# Minibinder substitutions against a glucose-subfamily PTS IIA component

The starting design was a 63-residue minibinder with three helices, set against the IIA component of a glucose-subfamily phosphotransferase system (PTS) from Actinomycetes. All structures and binding effects here came from computational prediction, and none was measured.

Target sequence: MFGFNKTTIDLHAPFDGTVIPVNEVPDPVFAQAMVGDGFALIPDETSDVIEVCAPADGKLVKVFNTLHAFALVTPEGLEVLVHIGLDTVELKGEGFTALAAVGDSVMVGQPIIRVDAAALRGRGTQLTTPVVMTNKKQIGRMKVSAGPANSGAHACTVTMA

Starting binder: QSNFNISPEELKEMLEKALEEAKKAKSDEEKWQRVKAVAKEFGYPGLASSALPYVHVQEGLNQ

Computed backbone of the complex, before any changes:
């Protein structure tokens, strides 16, 4: 049993933007990994609408009632939360449309939530989007691939504990 | 730059209180109002929105 290779899972950018490590999010709850460890994506200023896609293959296990966040579990059991923007629970669902439902099997690049980014930017909403692994006991190692990324591009590699 | 001057110890205390209060809630709206009240009592009303996902994670995302 010794010398066993550990399972490695790739996480992907949920939309076009810039990948940063989670500790650079301008919110101390996310930055101190209190919700989970991972990365965040800063969206490009490119369109009025953003489709927020699944960052990994898995099963959609939560879509928050205010539609600003969703969670999935990968086939390996890794729990991943996508929290769209900061302070976005306060929008009470305005500007968000669900494109998938709890129980769905989803794939990398599959749209889950549509965002009226023009409307949110018009309100001054911070659109930095944490993508975090919420069960930190599952993480052995992780490496964030910081920098520009298109939707579906590799953003983070996780070696499970 | 972060505009929040909360220490790690105070942040942990606030989040644990938010979780304790959220467990008393009977609806998502009441949970949100209770989490907001805790953040305000600690002097960091701007952290309520990120404290809520912390609460959800601690309660389990499948609930």
């Amino acid at each position: 049993m010794f010398g066993f290779n550990k399972t490695t899972i790739d996480l992907h950018a949920p939309f076009d933007g810039t990948v940063i490590p989670v500790n650079e999010v301008p919110d101390p709850v996310f930055a101190q990994a209190m919700v989970g460890d991972g990365f965040a994506l800063i969206p490009d200023e490119t369109s009025d609408v953003i489709e927020v896609c699944a960052p990994a293959d898995g099963k959609l296990v939560k879509v928050f009632n205010t539609l600003h966040a969703f969670a999935l579990v990968t086939p390996e059991g890794l729990e991943v939360l996508v929290h769209i923007g900061l302070d976005t629970v306060e929008l009470k669902g305005e500007g968000f449309t669900a494109l998938a439902a709890v129980g769905d099997s989803v794939m990398v690049g599959q749209p889950i939530i549509r965002v009226d980014a023009a409307a949110l930017r018009g309100r001054g909403t911070q659109l930095t989007t944490p993508v975090v692994m919420t069960n930190k006991k599952q993480i052995g190692r992780m490496k964030v691939s910081a920098g520009p990324a298109n939707s579906g591009a590799h953003a983070c590699t996780v070696t499970m504990a | 730059q972060s505009n929040f001057n909360i220490s790690p110890e105070e942040l942990k205390e606030m989040l644990e209180k938010a979780l304790e209060e959220a467990k008393k809630a009977k609806s998502d709206e009441e949970k949100w109002q209770r989490v907001k009240a805790v953040a305000k009592e600690f002097g960091y009303p701007g952290l309520a929105s990120s404290a809520l996902p912390y609460v959800h994670v601690q309660e389990g995302l499948n609930q």

The binder's third helix lay across a largely nonpolar surface, with Ser50 hydrogen-bonded to target Asp27, Pro53 against target Val35 and His83, and Tyr54 against target Met34. Phe4, Ile6, Leu11 and Leu15 covered the target stretch from Pro28 to Met34. From the second helix, Trp32 rested on target Val89 and Glu90, while Asp28 hydrogen-bonded to target Asn65. Near the C-terminus, Leu61 met target Ala71 and Thr134.

Each round was compared with the current lead, initially the starting design. Residues belong to the binder unless marked as the target's.

## Round 1

Leu11→Phe/Ala51→Asp made the modelled interface deteriorate sharply. Leu11 had packed against target Val29 and Gln32, while Ala51 had no stable contact. The variant could not be placed reliably. A bulkier ring or a new charge in the main binding helix might have been responsible.

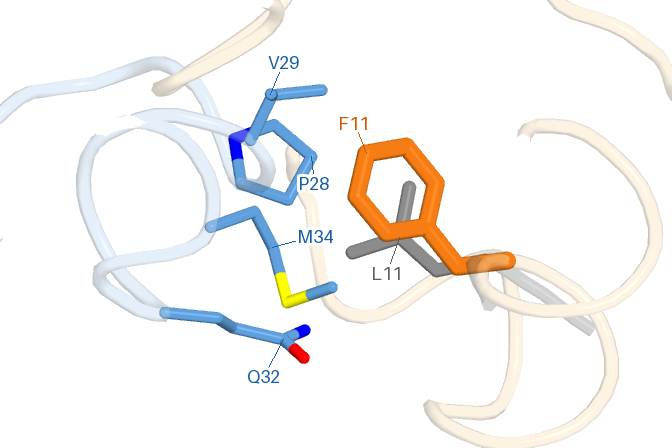
Leu11→Phe on the lead's pose near target Val29 and Gln32, with the old side chain gray, the new one orange and target residues blue. In every panel, a dashed line is a polar contact in that particular model; the text counts only contacts that most of the models share.

## Round 2

With Asp28→Glu/Leu61→Lys, the modelled interface deteriorated severely. The binder changed pose, and the longer Glu28 lost the hydrogen bond to target Asn65. Lys61 left target Ala71 and Thr134 and only grazed target Gln32. A charged side chain plausibly suited leucine's pocket poorly.

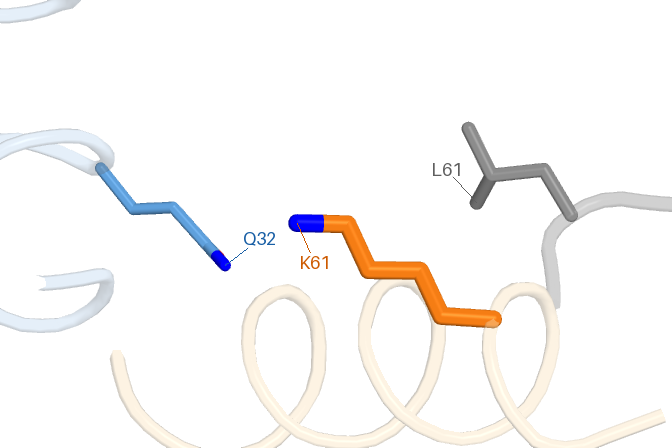
Leu61→Lys near target Gln32, with the old binder overlaid on the new pose.

## Round 3

Phe4→Tyr/Leu15→Phe brought a clear deterioration of the modelled interface. Both residues kept their partners: target Pro28 for Tyr4, and target Val29 and Met34 for Phe15. Lys36 gained a salt bridge to target Glu90, Ser49 switched its hydrogen bonding from that residue to target Asp87, and Leu11 lost target Gln32. These mixed changes offered no obvious explanation.

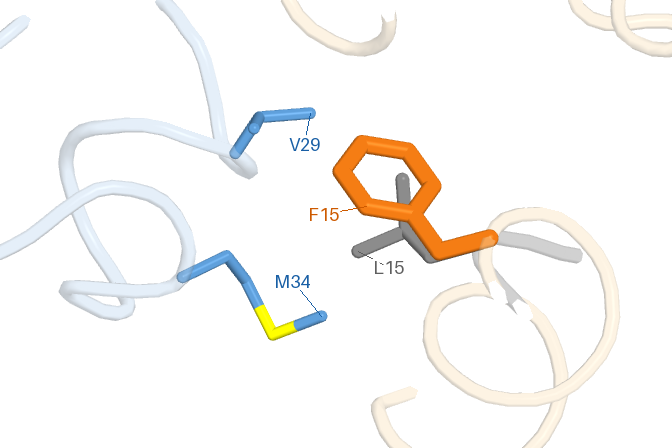
Leu15→Phe beside target Val29 and Met34.

## Round 4

The modelled interface deteriorated greatly after Ser50→Leu/Val57→His. No dependable pose emerged. Ser50 had fitted against target Val29 and Phe30 while bonding to target Asp27, and leucine added bulk without a hydroxyl. Histidine also put a polar ring where Val57 had met target Thr134.

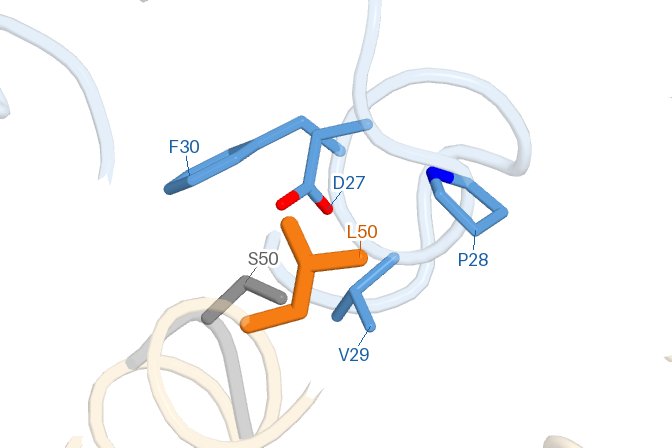
Ser50→Leu on the lead's pose near target Asp27, Val29 and Phe30.

## Round 5

Tyr54→His/Asn62→Ala caused a large deterioration of the modelled interface. Tyr54 had covered target Met34, and Asn62 had touched target Val61. Both replacements were smaller and may have covered less nonpolar surface, though the variant's placement was too uncertain to tell.

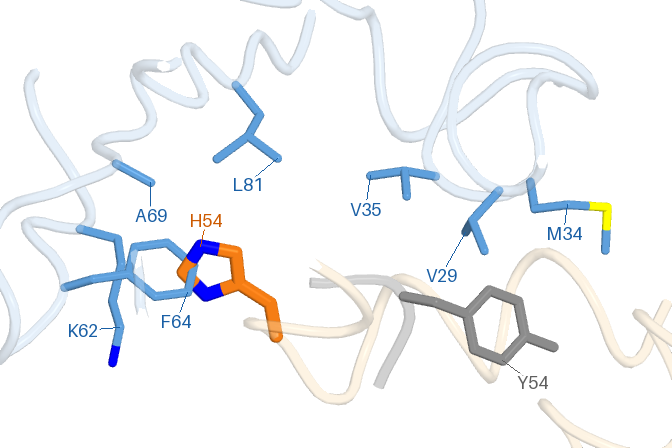
Tyr54→His on the lead's pose near target Met34, Val35 and Phe64.

## Round 6

Under Leu11→Gly/Leu52→Lys, the modelled interface deteriorated badly. The binder found no convincing position. Glycine removed the side chain that had met target Val29 and Gln32 and could have loosened the first helix, while lysine put a charge where Leu52 had touched target Val89.

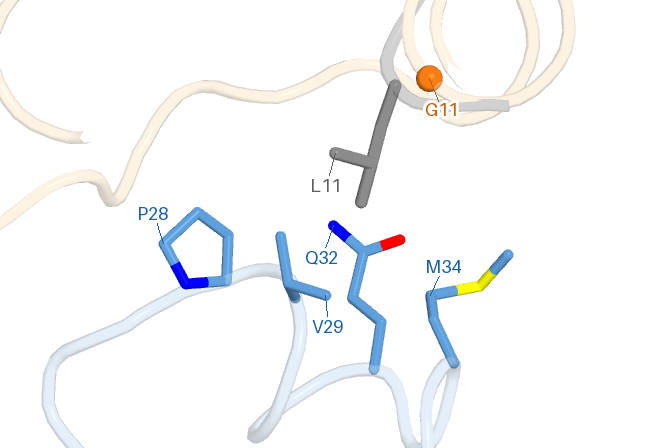
Leu11→Gly on the lead's pose near target Val29 and Gln32.

## Round 7

Ala51→Glu/Tyr54→Phe led to a steep deterioration of the modelled interface. Its geometry was left uncertain. Phenylalanine retained the ring that had packed against target Met34 but dropped the hydroxyl. As in round 1, an acid replaced Ala51, suggesting that charge or size mattered there despite alanine's lack of stable contacts.

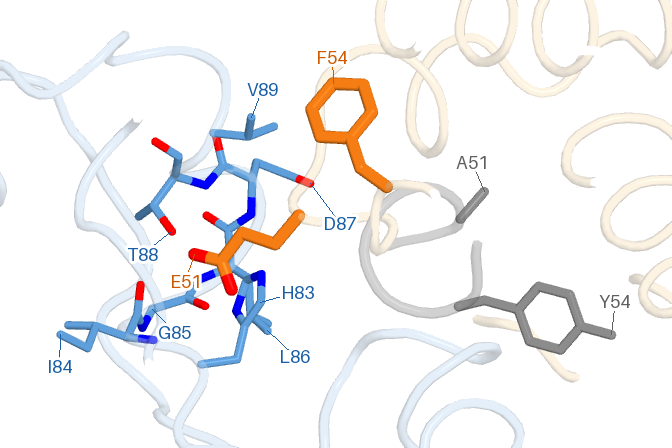
Ala51→Glu/Tyr54→Phe on the lead's pose near target His83, Asp87 and Val89.

## Round 8

Leu11→Phe/Trp32→His left the modelled interface essentially unchanged, and the lead was kept. Phe11 added target Pro28 and Met34 to leucine's contacts. His32 stayed on target Val89 and hydrogen-bonded to target Glu90, which also gained a salt bridge from Lys36. Pro53 reached target Phe30, but Ile6 lost target Pro28 and Leu15 lost target Val29, so gains and losses may have cancelled. Tolerance of Phe11 here pointed toward Asp51 as the problem in round 1.

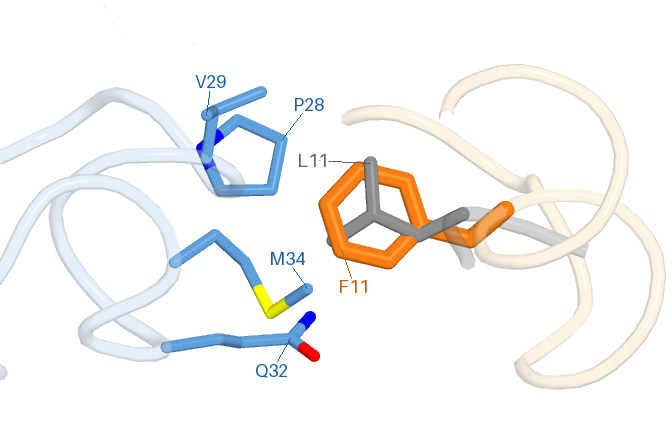
Leu11→Phe among target Pro28, Val29, Gln32 and Met34.

## Round 9

After Asp28→Met/Ala51→Ser, the modelled interface deteriorated heavily. No reliable pose remained. Methionine lacked the carboxylate that had bonded to target Asn65. Serine was a small change at position 51, but whether it contributed could not be separated.

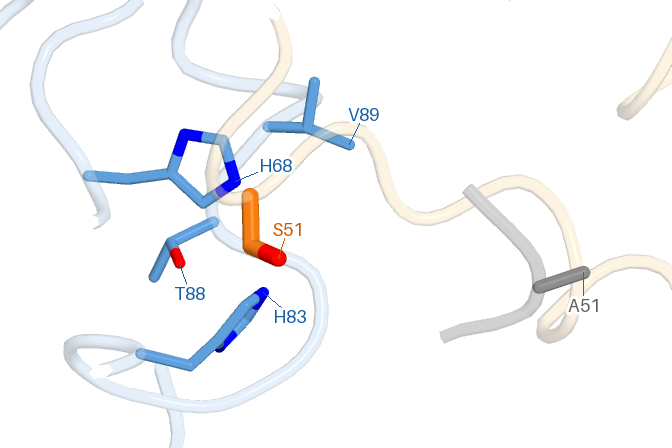
Ala51→Ser on the lead's pose near target His68, His83 and Val89.

## Round 10

A major deterioration of the modelled interface followed Asp28→Leu/Val57→Tyr. The binding position became uncertain. Leucine could not hydrogen-bond to target Asn65, and tyrosine may have been too large for valine's place against target Thr134, like histidine in round 4.

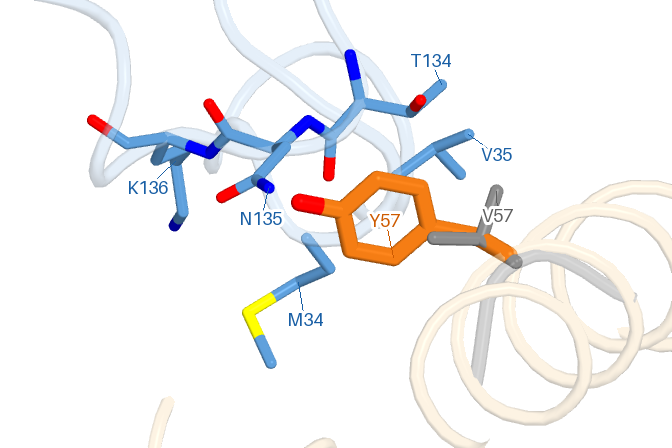
Val57→Tyr on the lead's pose near target Met34 and Thr134.

## Round 11

Asp28→Thr/His56→Tyr also made the modelled interface deteriorate sharply. Tyrosine might have stacked on target Phe64, His56's partner, but no trustworthy pose formed. Threonine removed the charge near the start of the second helix, where aspartate can stabilize the fold.

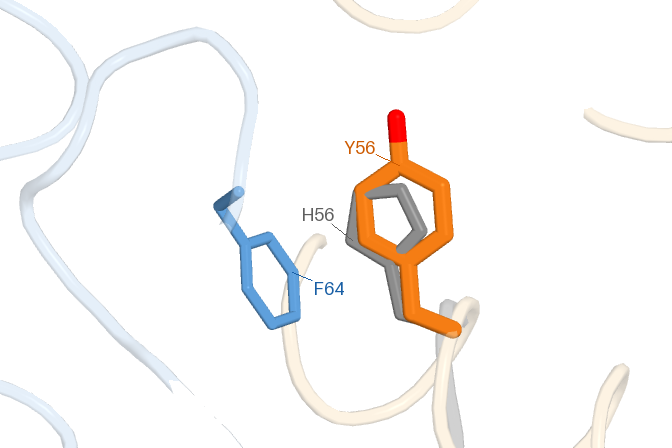
His56→Tyr on the lead's pose beside target Phe64.

## Round 12

With Asp28→Ser/Asn62→Asp, the modelled interface deteriorated by a wide margin. The binder sat differently, and the contacts with target Asn65 and Val61 both disappeared. Serine may have been too short for the former, and aspartate too charged for the latter.

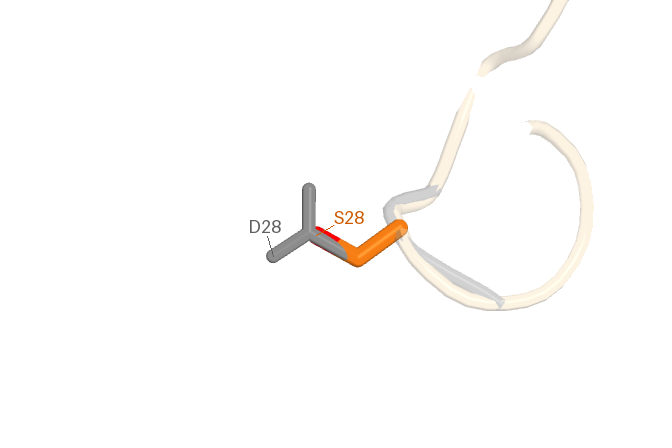
Asp28→Ser with the old binder overlaid on the new pose and no target residue close enough to draw.

## Round 13

The modelled interface deteriorated severely on introducing Leu47→Phe/Ser50→Val. The resulting pose was unreliable. Phenylalanine enlarged a side chain already packed against target Pro28. Valine, like leucine in round 4, could not supply Ser50's hydrogen bond to target Asp27.

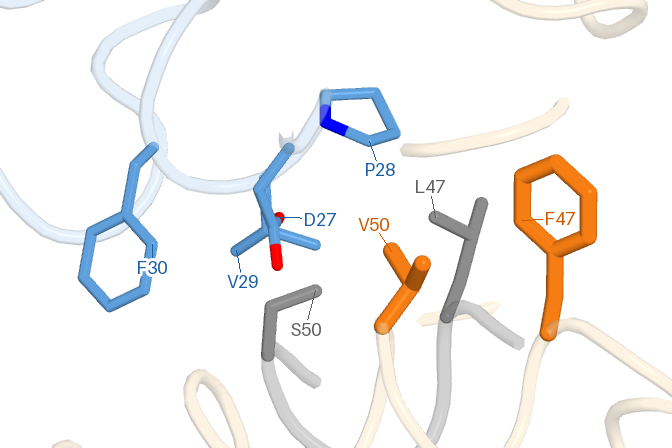
Leu47→Phe/Ser50→Val near target Asp27, Pro28, Val29 and Phe30.

## Round 14

Leu15→Phe/Leu61→Val produced a large deterioration of the modelled interface. The binder had no well-defined placement. Phe15 had preserved its contacts with target Val29 and Met34 in round 3, so the shorter Val61 may have deepened the loss by falling short of target Ala71 and Thr134.

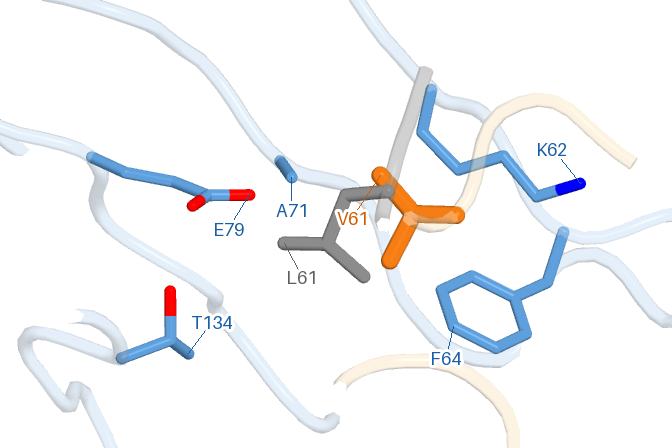
Leu61→Val near target Phe64, Ala71 and Thr134.

## Round 15

For Asp28→Lys/Ser50→Val, the modelled interface deteriorated greatly. No credible pose was found. The pair reversed the charge facing target Asn65 and removed the hydroxyl facing target Asp27, plausibly weakening both polar attachments.

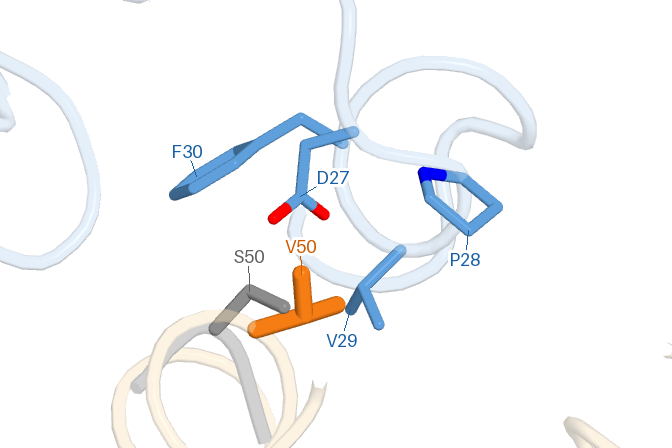
Ser50→Val on the lead's pose near target Asp27 and Phe30.

## Round 16

Lys12→Arg/Gln63→Ser improved the modelled interface greatly, and this variant became the current lead. Lys12 had made no stable contact, whereas Arg12 just brushed target Met34. Ser63 grazed target Lys62, as glutamine had. These marginal contacts did not explain so large a gain, and neither substitution was tested alone.

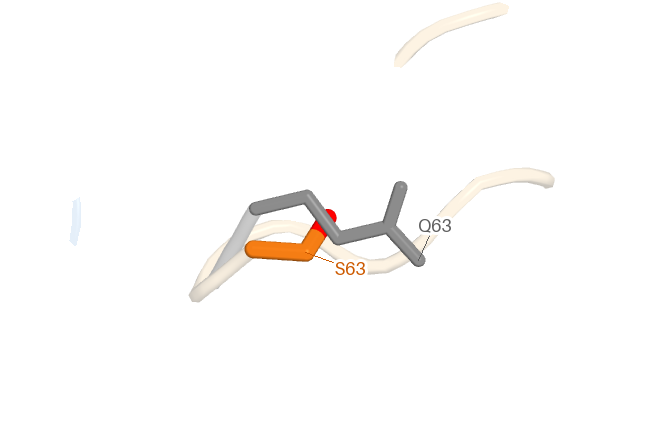
Gln63→Ser, with no target residue close enough to draw.

## Round 17

Arg12→Lys/Leu52→Ala made the modelled interface deteriorate steeply from the new lead. The pose was no longer dependable. The pair removed the arginine that had brushed target Met34 and shortened the side chain that had covered target Val89 in the starting design. Because Lys12 had supported a pose before, the loss of Leu52 probably contributed.

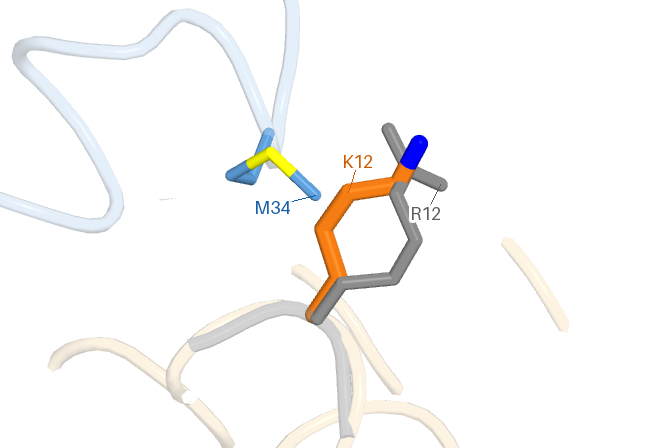
Arg12→Lys on the lead's pose near target Met34.

## Round 18

With Gln1→Met/Pro53→Met, the modelled interface clearly improved, and both substitutions joined Arg12 and Ser63 in the current lead. Met1 only skimmed target Val25 and Pro26, where glutamine had no stable contact. Met53 kept proline's contacts with target Val35 and His83 and extended to target Phe64 and Leu81. Leu61 also gained those two, while losing target Thr134. Better filling of this hydrophobic patch by flexible methionine was the likeliest explanation, though Met53 was not tested alone.

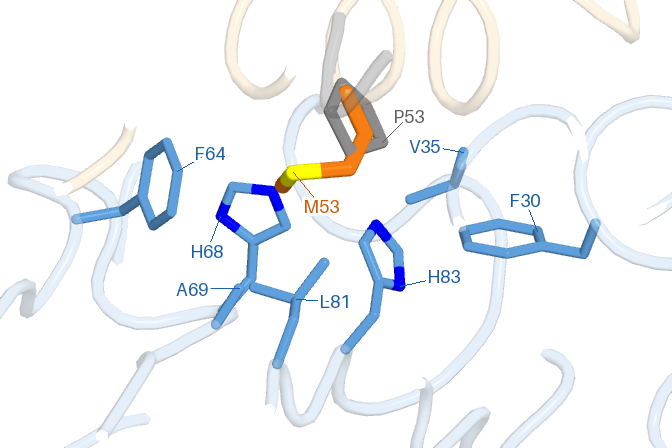
Pro53→Met among target Val35, Phe64, Leu81 and His83.

## Round 19

Pro8→Leu/Met53→Glu caused the modelled interface to deteriorate sharply. Leu8 packed against target Gln32, which proline had only grazed, and Phe4 gained target Pro26 and Asp27. Glu53 left the hydrophobic patch and hydrogen-bonded to target His83 and the backbone of target Asp87, Thr88 and Val89, close to Asp87's like charge. Leu61 lost target Ala71 and Leu81. Repulsion and lost packing probably outweighed the new bonds.

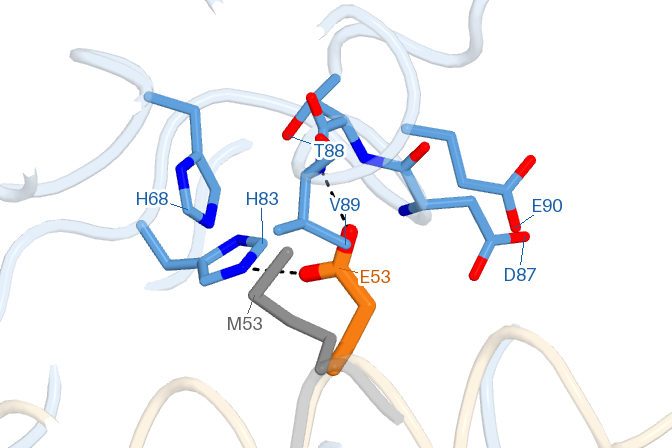
Met53→Glu near target His83, Asp87 and Val89, with the old binder overlaid on the new pose.

## Final design

The best design came from round 18 and carried Gln1→Met/Lys12→Arg/Pro53→Met/Gln63→Ser. Its interface was confidently modelled and greatly improved over the start.

Final binder: MSNFNISPEELREMLEKALEEAKKAKSDEEKWQRVKAVAKEFGYPGLASSALMYVHVQEGLNS

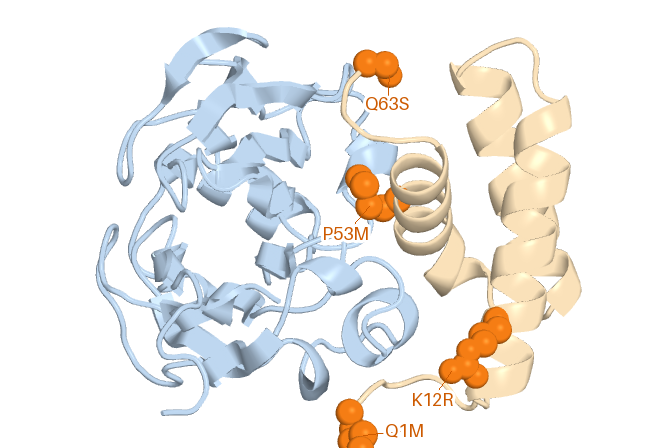
The final complex, with the target pale blue, the binder pale orange and the changed side chains as orange spheres.

## What the predictions favor

The predictions favored nonpolar coverage of two target areas. Phe4, Ile6, Leu11, Leu15, Leu47 and Tyr54 covered target Pro28, Val29 and Met34, while Met53, His56 and Leu61 covered the patch around target Val35, Phe64 and Leu81. Trp32 and Ser49 met the edge formed by target Asp87, Val89 and Glu90.

Small side chains were favored at three positions: Ser50, with its hydroxyl bonded to target Asp27, Val57 against target Thr134, and Ala51. Arg12 and Ser63 helped as a pair for unclear reasons. Asp28 and Leu52 appeared worth keeping because every variant replacing them deteriorated, although neither was among the final design's main contacts.

With the caveat that substitutions always came in pairs, the predictions argued against acids at 51 or 53, lysine at 52 or 61, larger side chains at 50 or 57, and smaller ones at 52, 54 or 61.